# Editing a nanobody against a UBP-type domain

A loop tryptophan, with its broad ring and a backbone available for hydrogen bonding, marks the site where a nanobody meets our target, a UBP-type domain-containing protein.

Target sequence: MPQTACTHTDQIETVEPSAKGCEECLKMGDTWIHLRLCRSCGHVGCCDSSKNKHASKHFGQTNHPIVQSFEPGEDWLWCYIDNTYVEA

Starting nanobody: EVQLVESGGGVVQPGGSLRLSCAASGFTSDLYSMYWYRQAAGIERELIAAIWWNDVTLYVDSVKGRFTISRDNSENTMYLQMNSLRAEDTGLYYCATYRYLGPDGVEFYWGQGTLVTVSS

Computed backbone of the complex, before any changes:
Amino acid sequence: MPQTACTHTDQIETVEPSAKGCEECLKMGDTWIHLRLCRSCGHVGCCDSSKNKHASKHFGQTNHPIVQSFEPGEDWLWCYIDNTYVEA
Amino acid sequence: EVQLVESGGGVVQPGGSLRLSCAASGFTSDLYSMYWYRQAAGIERELIAAIWWNDVTLYVDSVKGRFTISRDNSENTMYLQMNSLRAEDTGLYYCATYRYLGPDGVEFYWGQGTLVTVSS
């Protein structure tokens, strides 16, 4: 069976990162492992390997479907709704 | 393979200073994030400071204003300058880093630790 393609790429916008690190972690004084950039609004949050998982929480709060790696040398996109990598 | 070696620990009186080093090798990139942890006898290892690949830093409240983390990218070495040392700073100090294994995984690397003893 072919895998389902993502149908949410129309929600990818040109965005500015909201912070230089995980926005919520910076405010609370906690650490992150890797950063994710919300491609709907520019929220910068921490990955699911991080203690606080702020990028996934941001998805839960906003339903913004597409996140991009915000690590040097990485540009992959992930869709939280379809649970798949995305080609932009 | 990533390897981390701490050095610079020792015995110092209260109010004294030490500078710890963490030499890193085996990275395929010079952009990496690093952490200092400490472990006192009988308690769990605790984070004390972090520096990320983009030079953002973070300190826990108990060391703010006394400890400074820094990095020399040309030598792949991280430093922890510890001033105004107190007895409660005594412990084994570890540096740590991670390698990204994809969206679902990381691999953590730890040094063997360097002992700091603050006693009068």

Every structure and outcome here is a model's prediction, and none comes from an experiment. Residues are numbered sequentially along each chain, without an antibody numbering scheme. Each mutant is built on and compared with the incumbent, the best design so far.

## 1. Y100D

In the binder's CDR3 loop, Y100 rests against target H34 and E74 and hydrogen-bonds to R36. What happens to affinity when Y100D is introduced?

Predicted affinity rises, and this mutant becomes the incumbent. D100 keeps those neighbors and forms a salt bridge with target R36. Binder G102 gains a backbone hydrogen bond to R36 and P103 reaches target W78, while binder V106 and F108 leave target I33. A short polar side chain probably lets the loop settle better, despite the like charge of E74 nearby.

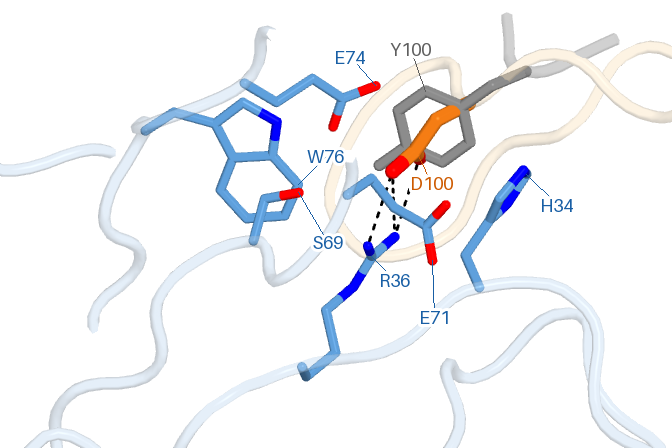
Y100D beside target H34, R36 and E74, with the old side chain gray, the new one orange and target residues blue. Throughout, dashed lines are the polar contacts of just the one model drawn; the discussion ignores those that don't recur across predictions.

## 2. W53L

W53, in the binder's CDR2, lies against target F70 and P72 and hydrogen-bonds to E71. Would W53L be a step backward?

Yes, predicted binding worsens sharply, and W53 stays. The mutant cannot be placed reliably on the target. Leucine may lack the broad, flat surface needed to cover this loop.

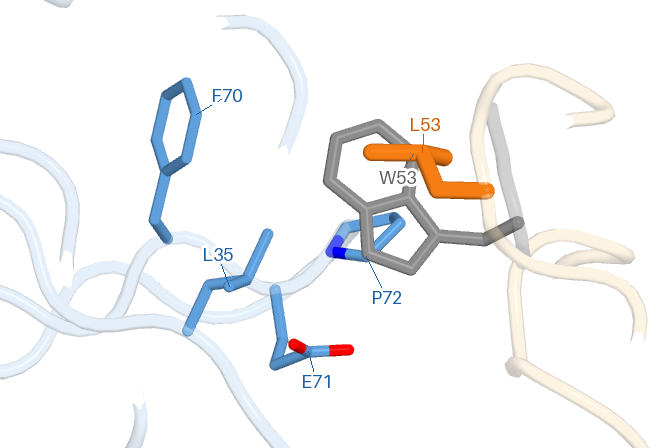
W53L with target L35, F70, E71 and P72.

## 3. Y35T

Y35, in the binder's CDR1, hydrogen-bonds to the backbone of target W32. We need a binder at least as good as the incumbent: does Y35T clear that bar?

Yes, it roughly matches it in the prediction, though a tie is not carried forward. T35 has no steady contact, while binder Y98 gains one with target H34. The tyrosine's hydrogen bond appears dispensable.

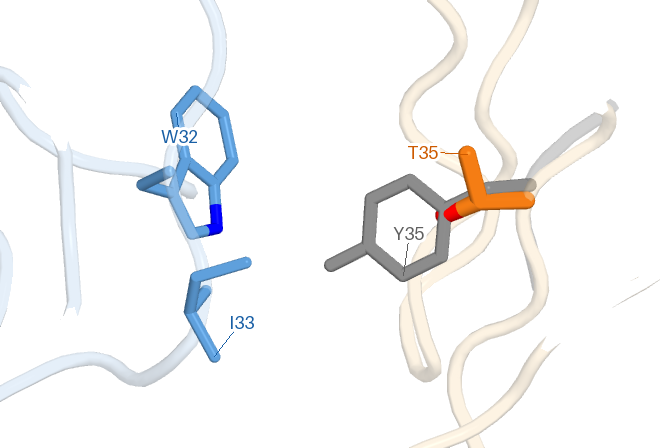
Y35T with target W32 and I33.

## 4. V56I

Binder V56, in CDR2, touches target W32. If V56I were made, would binding suffer?

No, binding is predicted to improve, and the edit joins the incumbent. I56 touches both W32 and K20 of the target. Its extra carbon plausibly fills space between the tryptophan ring and the lysine's hydrocarbon stem.

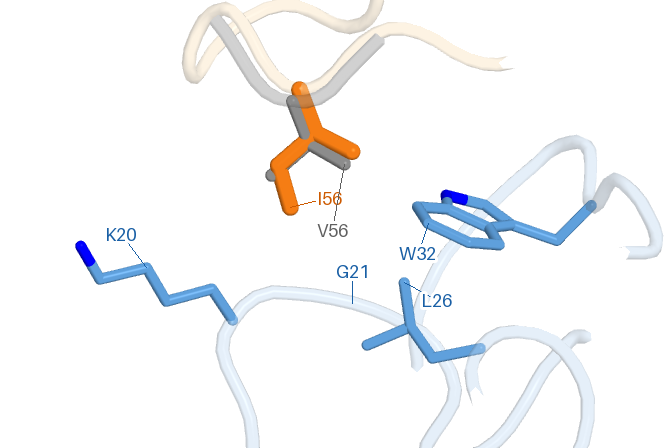
V56I with target K20, G21, L26 and W32.

## 5. Y98T

Binder Y98, in CDR3, leans on target I33. Does Y98T make this a better binder?

No, predicted binding is little different, so Y98 remains. T98 still touches I33 and adds a hydrogen bond to target H34, which binder V106 now also meets. Binder Y35 gains packing against I33 but loses its bond to target W32, and binder L58 leaves target G29. These gains and losses may cancel.

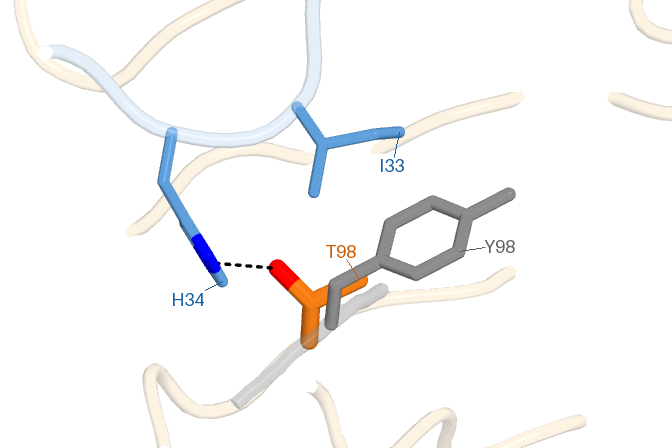
Y98T with target I33 and H34.

## 6. W52L and P103Y

Binder W52, in CDR2, covers target T31 and W32 and hydrogen-bonds to the W32 backbone. Binder P103, in CDR3, nestles against target W76, W78 and Y85. What happens to affinity with W52L and P103Y together?

Predicted affinity falls steeply, and neither edit is kept. The binder shifts: L52 meets target F59, and the Y103 backbone bonds to target H34. Binder Y35 and W53 lose their hydrogen bonds to the target. Both edits disturb packing against aromatic residues, so either could be responsible.

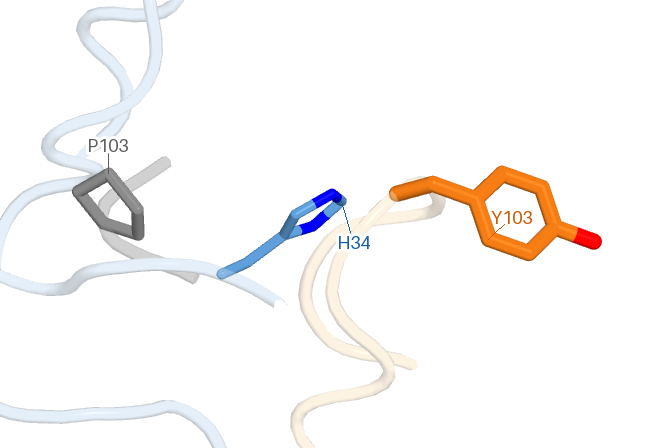
P103Y with target H34, the old binder laid onto the new pose.

## 7. L58Q and D100Q

Binder L58, in CDR2, lies over target G29 and D30, while binder D100 pairs with target R36 beside H34 and E74. Would L58Q with D100Q be a step backward?

Yes, modelled binding is far worse, and the incumbent stands. No dependable pose emerges. The pair removes a hydrophobic contact and replaces a short acid with a longer, neutral side chain, but their effects cannot be separated.

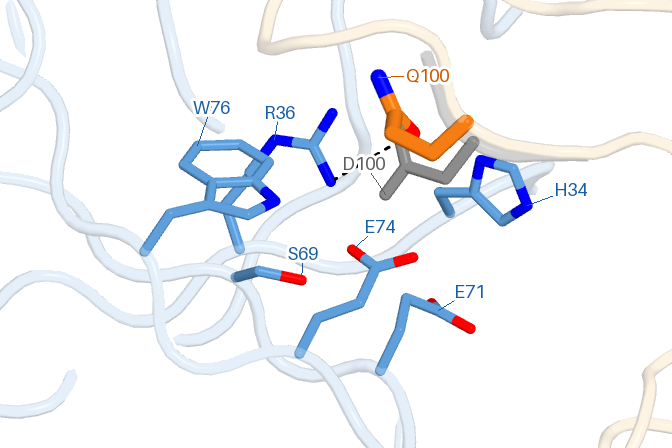
D100Q with target H34, R36 and E74.

## 8. W53F

Binder W53 rests on target E71 and P72 and donates a hydrogen bond to E71. Is the W53F mutant at least as good as the incumbent?

Yes, it is predicted to match it, without replacing it. F53 loses the hydrogen bond but touches target L35, E71 and P72. Set beside the leucine result, this suggests that the aromatic ring matters more than the bond.

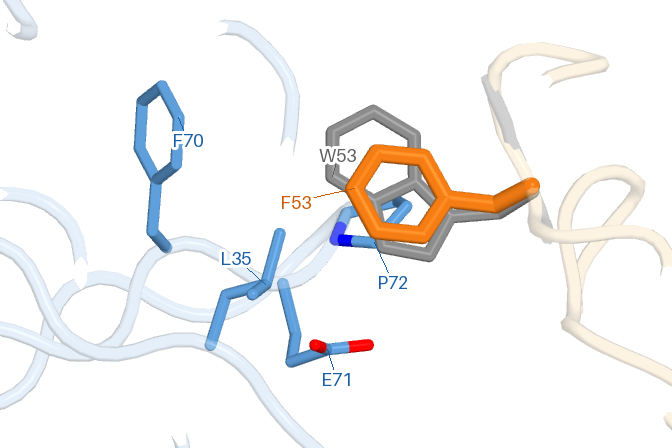
W53F with target L35, F70, E71 and P72.

## 9. W52Y and L58Y

Binder W52 contacts target T31 and W32, bonding to the latter's backbone, and binder L58 contacts target G29 and D30. If W52Y and L58Y were made, would binding suffer?

No, computed binding improves, and both edits enter the incumbent. Y52 preserves the interactions with W32 and adds a hydrogen bond to T31, while Y58 stretches across G29, D30 and T31. Rings tipped with hydroxyls may suit this partly polar loop, although neither edit can take the credit alone.

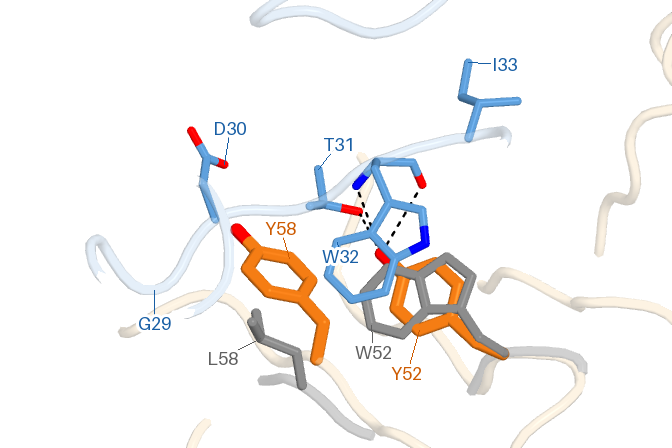
W52Y and L58Y with target residues G29 through I33.

## 10. R99Q and D100T

In the binder's CDR3, R99 only grazes target H34, while D100 touches target H34 and E74 and pairs with R36. Do R99Q and D100T make a better binder?

No, the prediction is about the same, and neither edit is adopted. Q99 stays marginal. T100 gives up the salt bridge but hydrogen-bonds to E74, and the backbone bond to R36 passes from binder G102 to P103. Binder W53 and Y98 gain contacts with target F70 and H34, respectively. Relief of the repulsion from E74 may help offset the lost bridge.

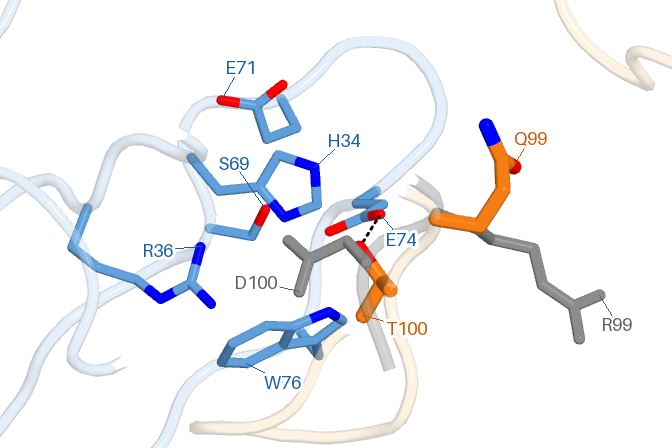
R99Q and D100T with target H34, R36 and E74.

## 11. D100Y

Binder D100 still sits by target H34 and E74, salt-bridged to R36. What happens to affinity when D100Y restores the starting residue?

Predicted affinity drops a long way, so D100 stays. Y100 touches target H34 and W76, but the salt bridge disappears, as do the bonds from binder G102 to R36 and from binder Y35 to target I33. Since neutral threonine is tolerated alongside R99Q, bulk seems a likelier problem than lost charge alone.

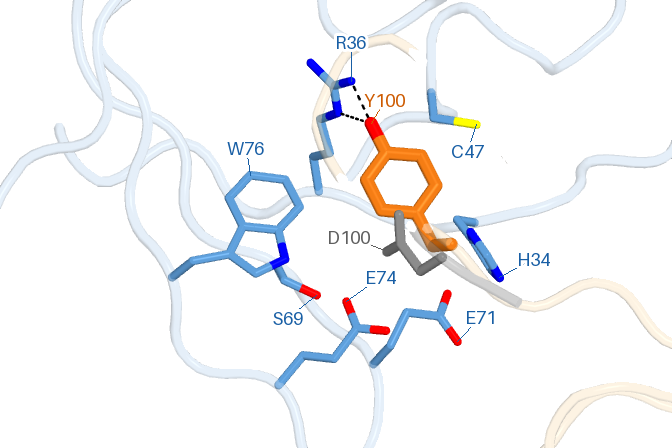
D100Y with target H34, R36, E74 and W76.

## 12. Y35K

Binder Y35 hydrogen-bonds to the backbone of target W32 and I33. Would Y35K be a step backward?

No, in the model it is more like standing still, and Y35 is retained. K35 keeps the bond to W32, while binder Y98 and V106 gain contact with target H34, and binder F108 with target I33. With threonine also tolerated, this position looks permissive.

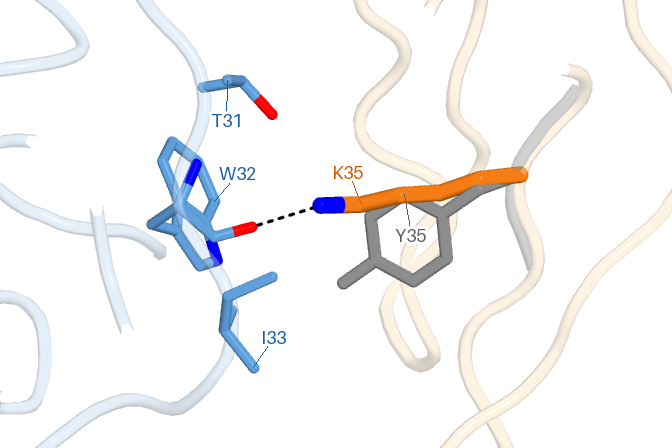
Y35K with target T31, W32 and I33.

## 13. P103H

Binder P103 sits against the rings of target W76, W78 and Y85. Does P103H clear the bar set by the incumbent?

No, it is predicted to fall far short and is dropped. There is no trustworthy pose from which to read new contacts. Histidine is larger and more polar than proline and restrains the backbone less, any of which could spoil the fit.

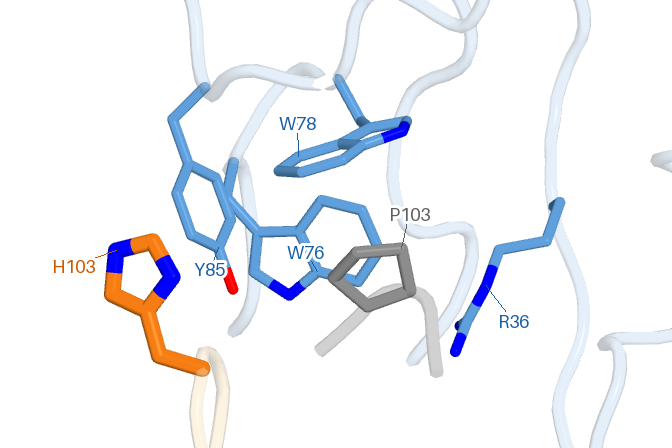
P103H laid onto the earlier design's pose, with target R36, W76, W78 and Y85.

## 14. P103Y

The incumbent keeps P103 against the same target cluster of W76, W78 and Y85. If P103Y were made alone, would binding suffer?

Yes, predicted binding suffers badly, and proline stays. The model finds no convincing placement, perhaps because the cluster has room only for a compact partner. This edit could account for the loss in mutant 6, though the effect of W52L remains unknown.

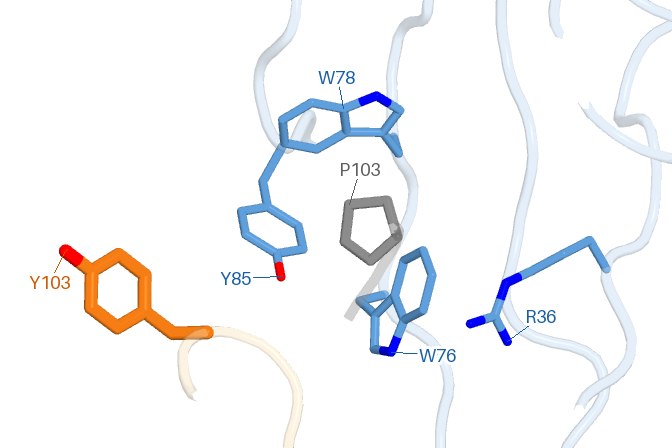
P103Y laid onto the earlier design's pose, with target R36, W76, W78 and Y85.

## 15. D104L

Binder D104, in CDR3, makes no lasting contact with the target. Does D104L make this a better binder?

No, modelled binding is much the same, and the edit is left behind. L104 finds no steady partner either, although binder V106 and the Y98 backbone pick up contacts with target H34. The side chain at 104 probably contributes little.

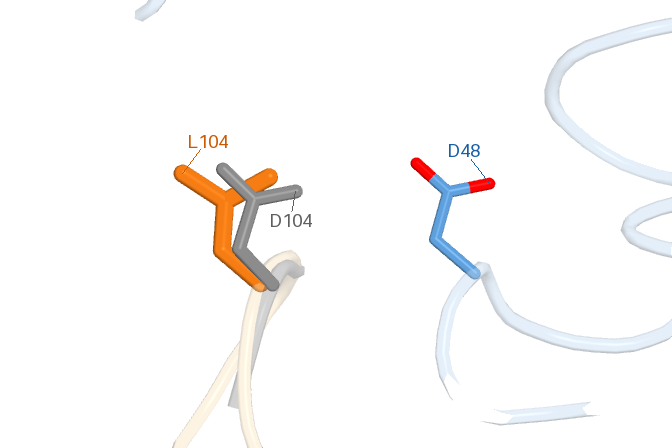
D104L with target D48.

## 16. P103T and D104H

Binder P103 contacts target W76, W78 and Y85, while its neighbor D104 has no regular partner. What happens to affinity with P103T and D104H?

Expected affinity falls sharply, with no reliable pose, and the incumbent holds. Earlier mutants make the loss of proline the likelier cause, but neither of these edits is tested alone.

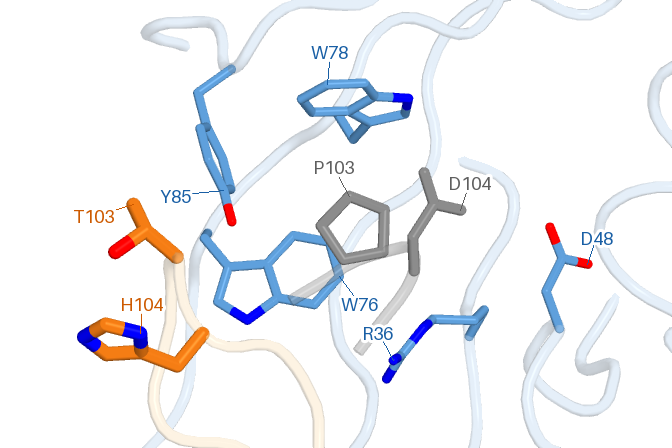
P103T and D104H laid onto the earlier design's pose, with target D48, W76, W78 and Y85.

## 17. Y52M

Binder Y52 presses against target W32 and hydrogen-bonds to its backbone and to target T31. Would Y52M be a step backward?

No, predicted binding stays about level, and the incumbent keeps Y52. M52 still touches W32, but the hydrogen bonds vanish and binder framework residue L47 loses contact with T31. Covering W32 may therefore matter more than the polar contacts.

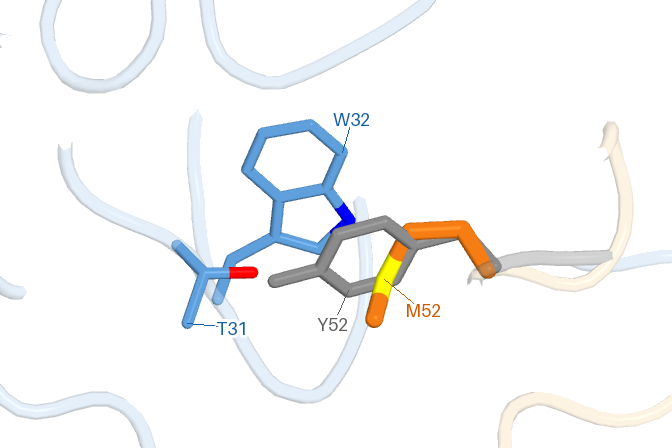
Y52M with target T31 and W32.

## 18. D104N and G105E

In the binder's CDR3, D104 has no steady contact and G105 just brushes target S49. Does a mutant with D104N and G105E measure up to the incumbent?

Yes, it is computed to be about equal, and the incumbent is unchanged. N104 skims target D48 and S49, and E105 skims S49. Both positions seem too peripheral for these changes of charge to count.

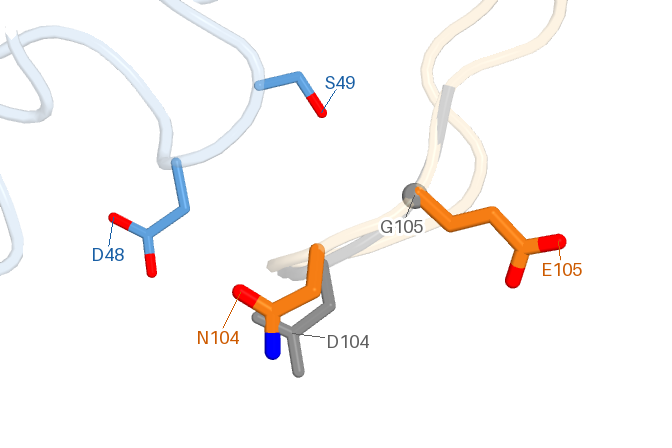
D104N and G105E with target D48 and S49.

## The resulting design

The best design is mutant 9, carrying W52Y, V56I, L58Y and Y100D. It is predicted to bind far better than the starting nanobody, and its interface is modelled with confidence.

Final sequence: EVQLVESGGGVVQPGGSLRLSCAASGFTSDLYSMYWYRQAAGIERELIAAIYWNDITYYVDSVKGRFTISRDNSENTMYLQMNSLRAEDTGLYYCATYRDLGPDGVEFYWGQGTLVTVSS

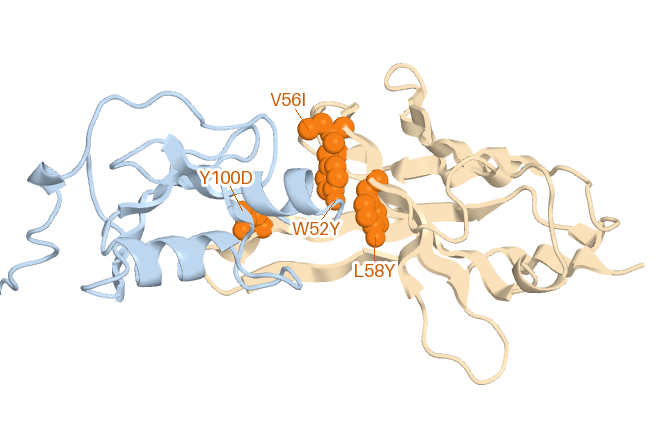
The whole final complex, with the target pale blue, the binder pale orange and side chains that differ from the start as orange spheres.

## What this target wants

In the binder's CDR3, the predictions favor proline at 103 against target W76, W78 and Y85, and a short polar residue at 100 near target R36 and E74. Aspartate serves there, as does threonine when paired with R99Q.

In CDR2, they favor an aromatic ring at 53 against target P72, isoleucine over valine at 56, and a side chain at 52 that covers target W32. Tyrosine and methionine do about equally well at 52 when Y58 lies along target G29 to T31. Binder positions 35, 98, 99, 104 and 105 each tolerate some change without a predicted gain.

The predictions argue against replacing P103, putting leucine at 53 or returning tyrosine to 100, and against combining glutamines at 58 and 100. Overall, they reward a fitting shape more consistently than any single hydrogen bond.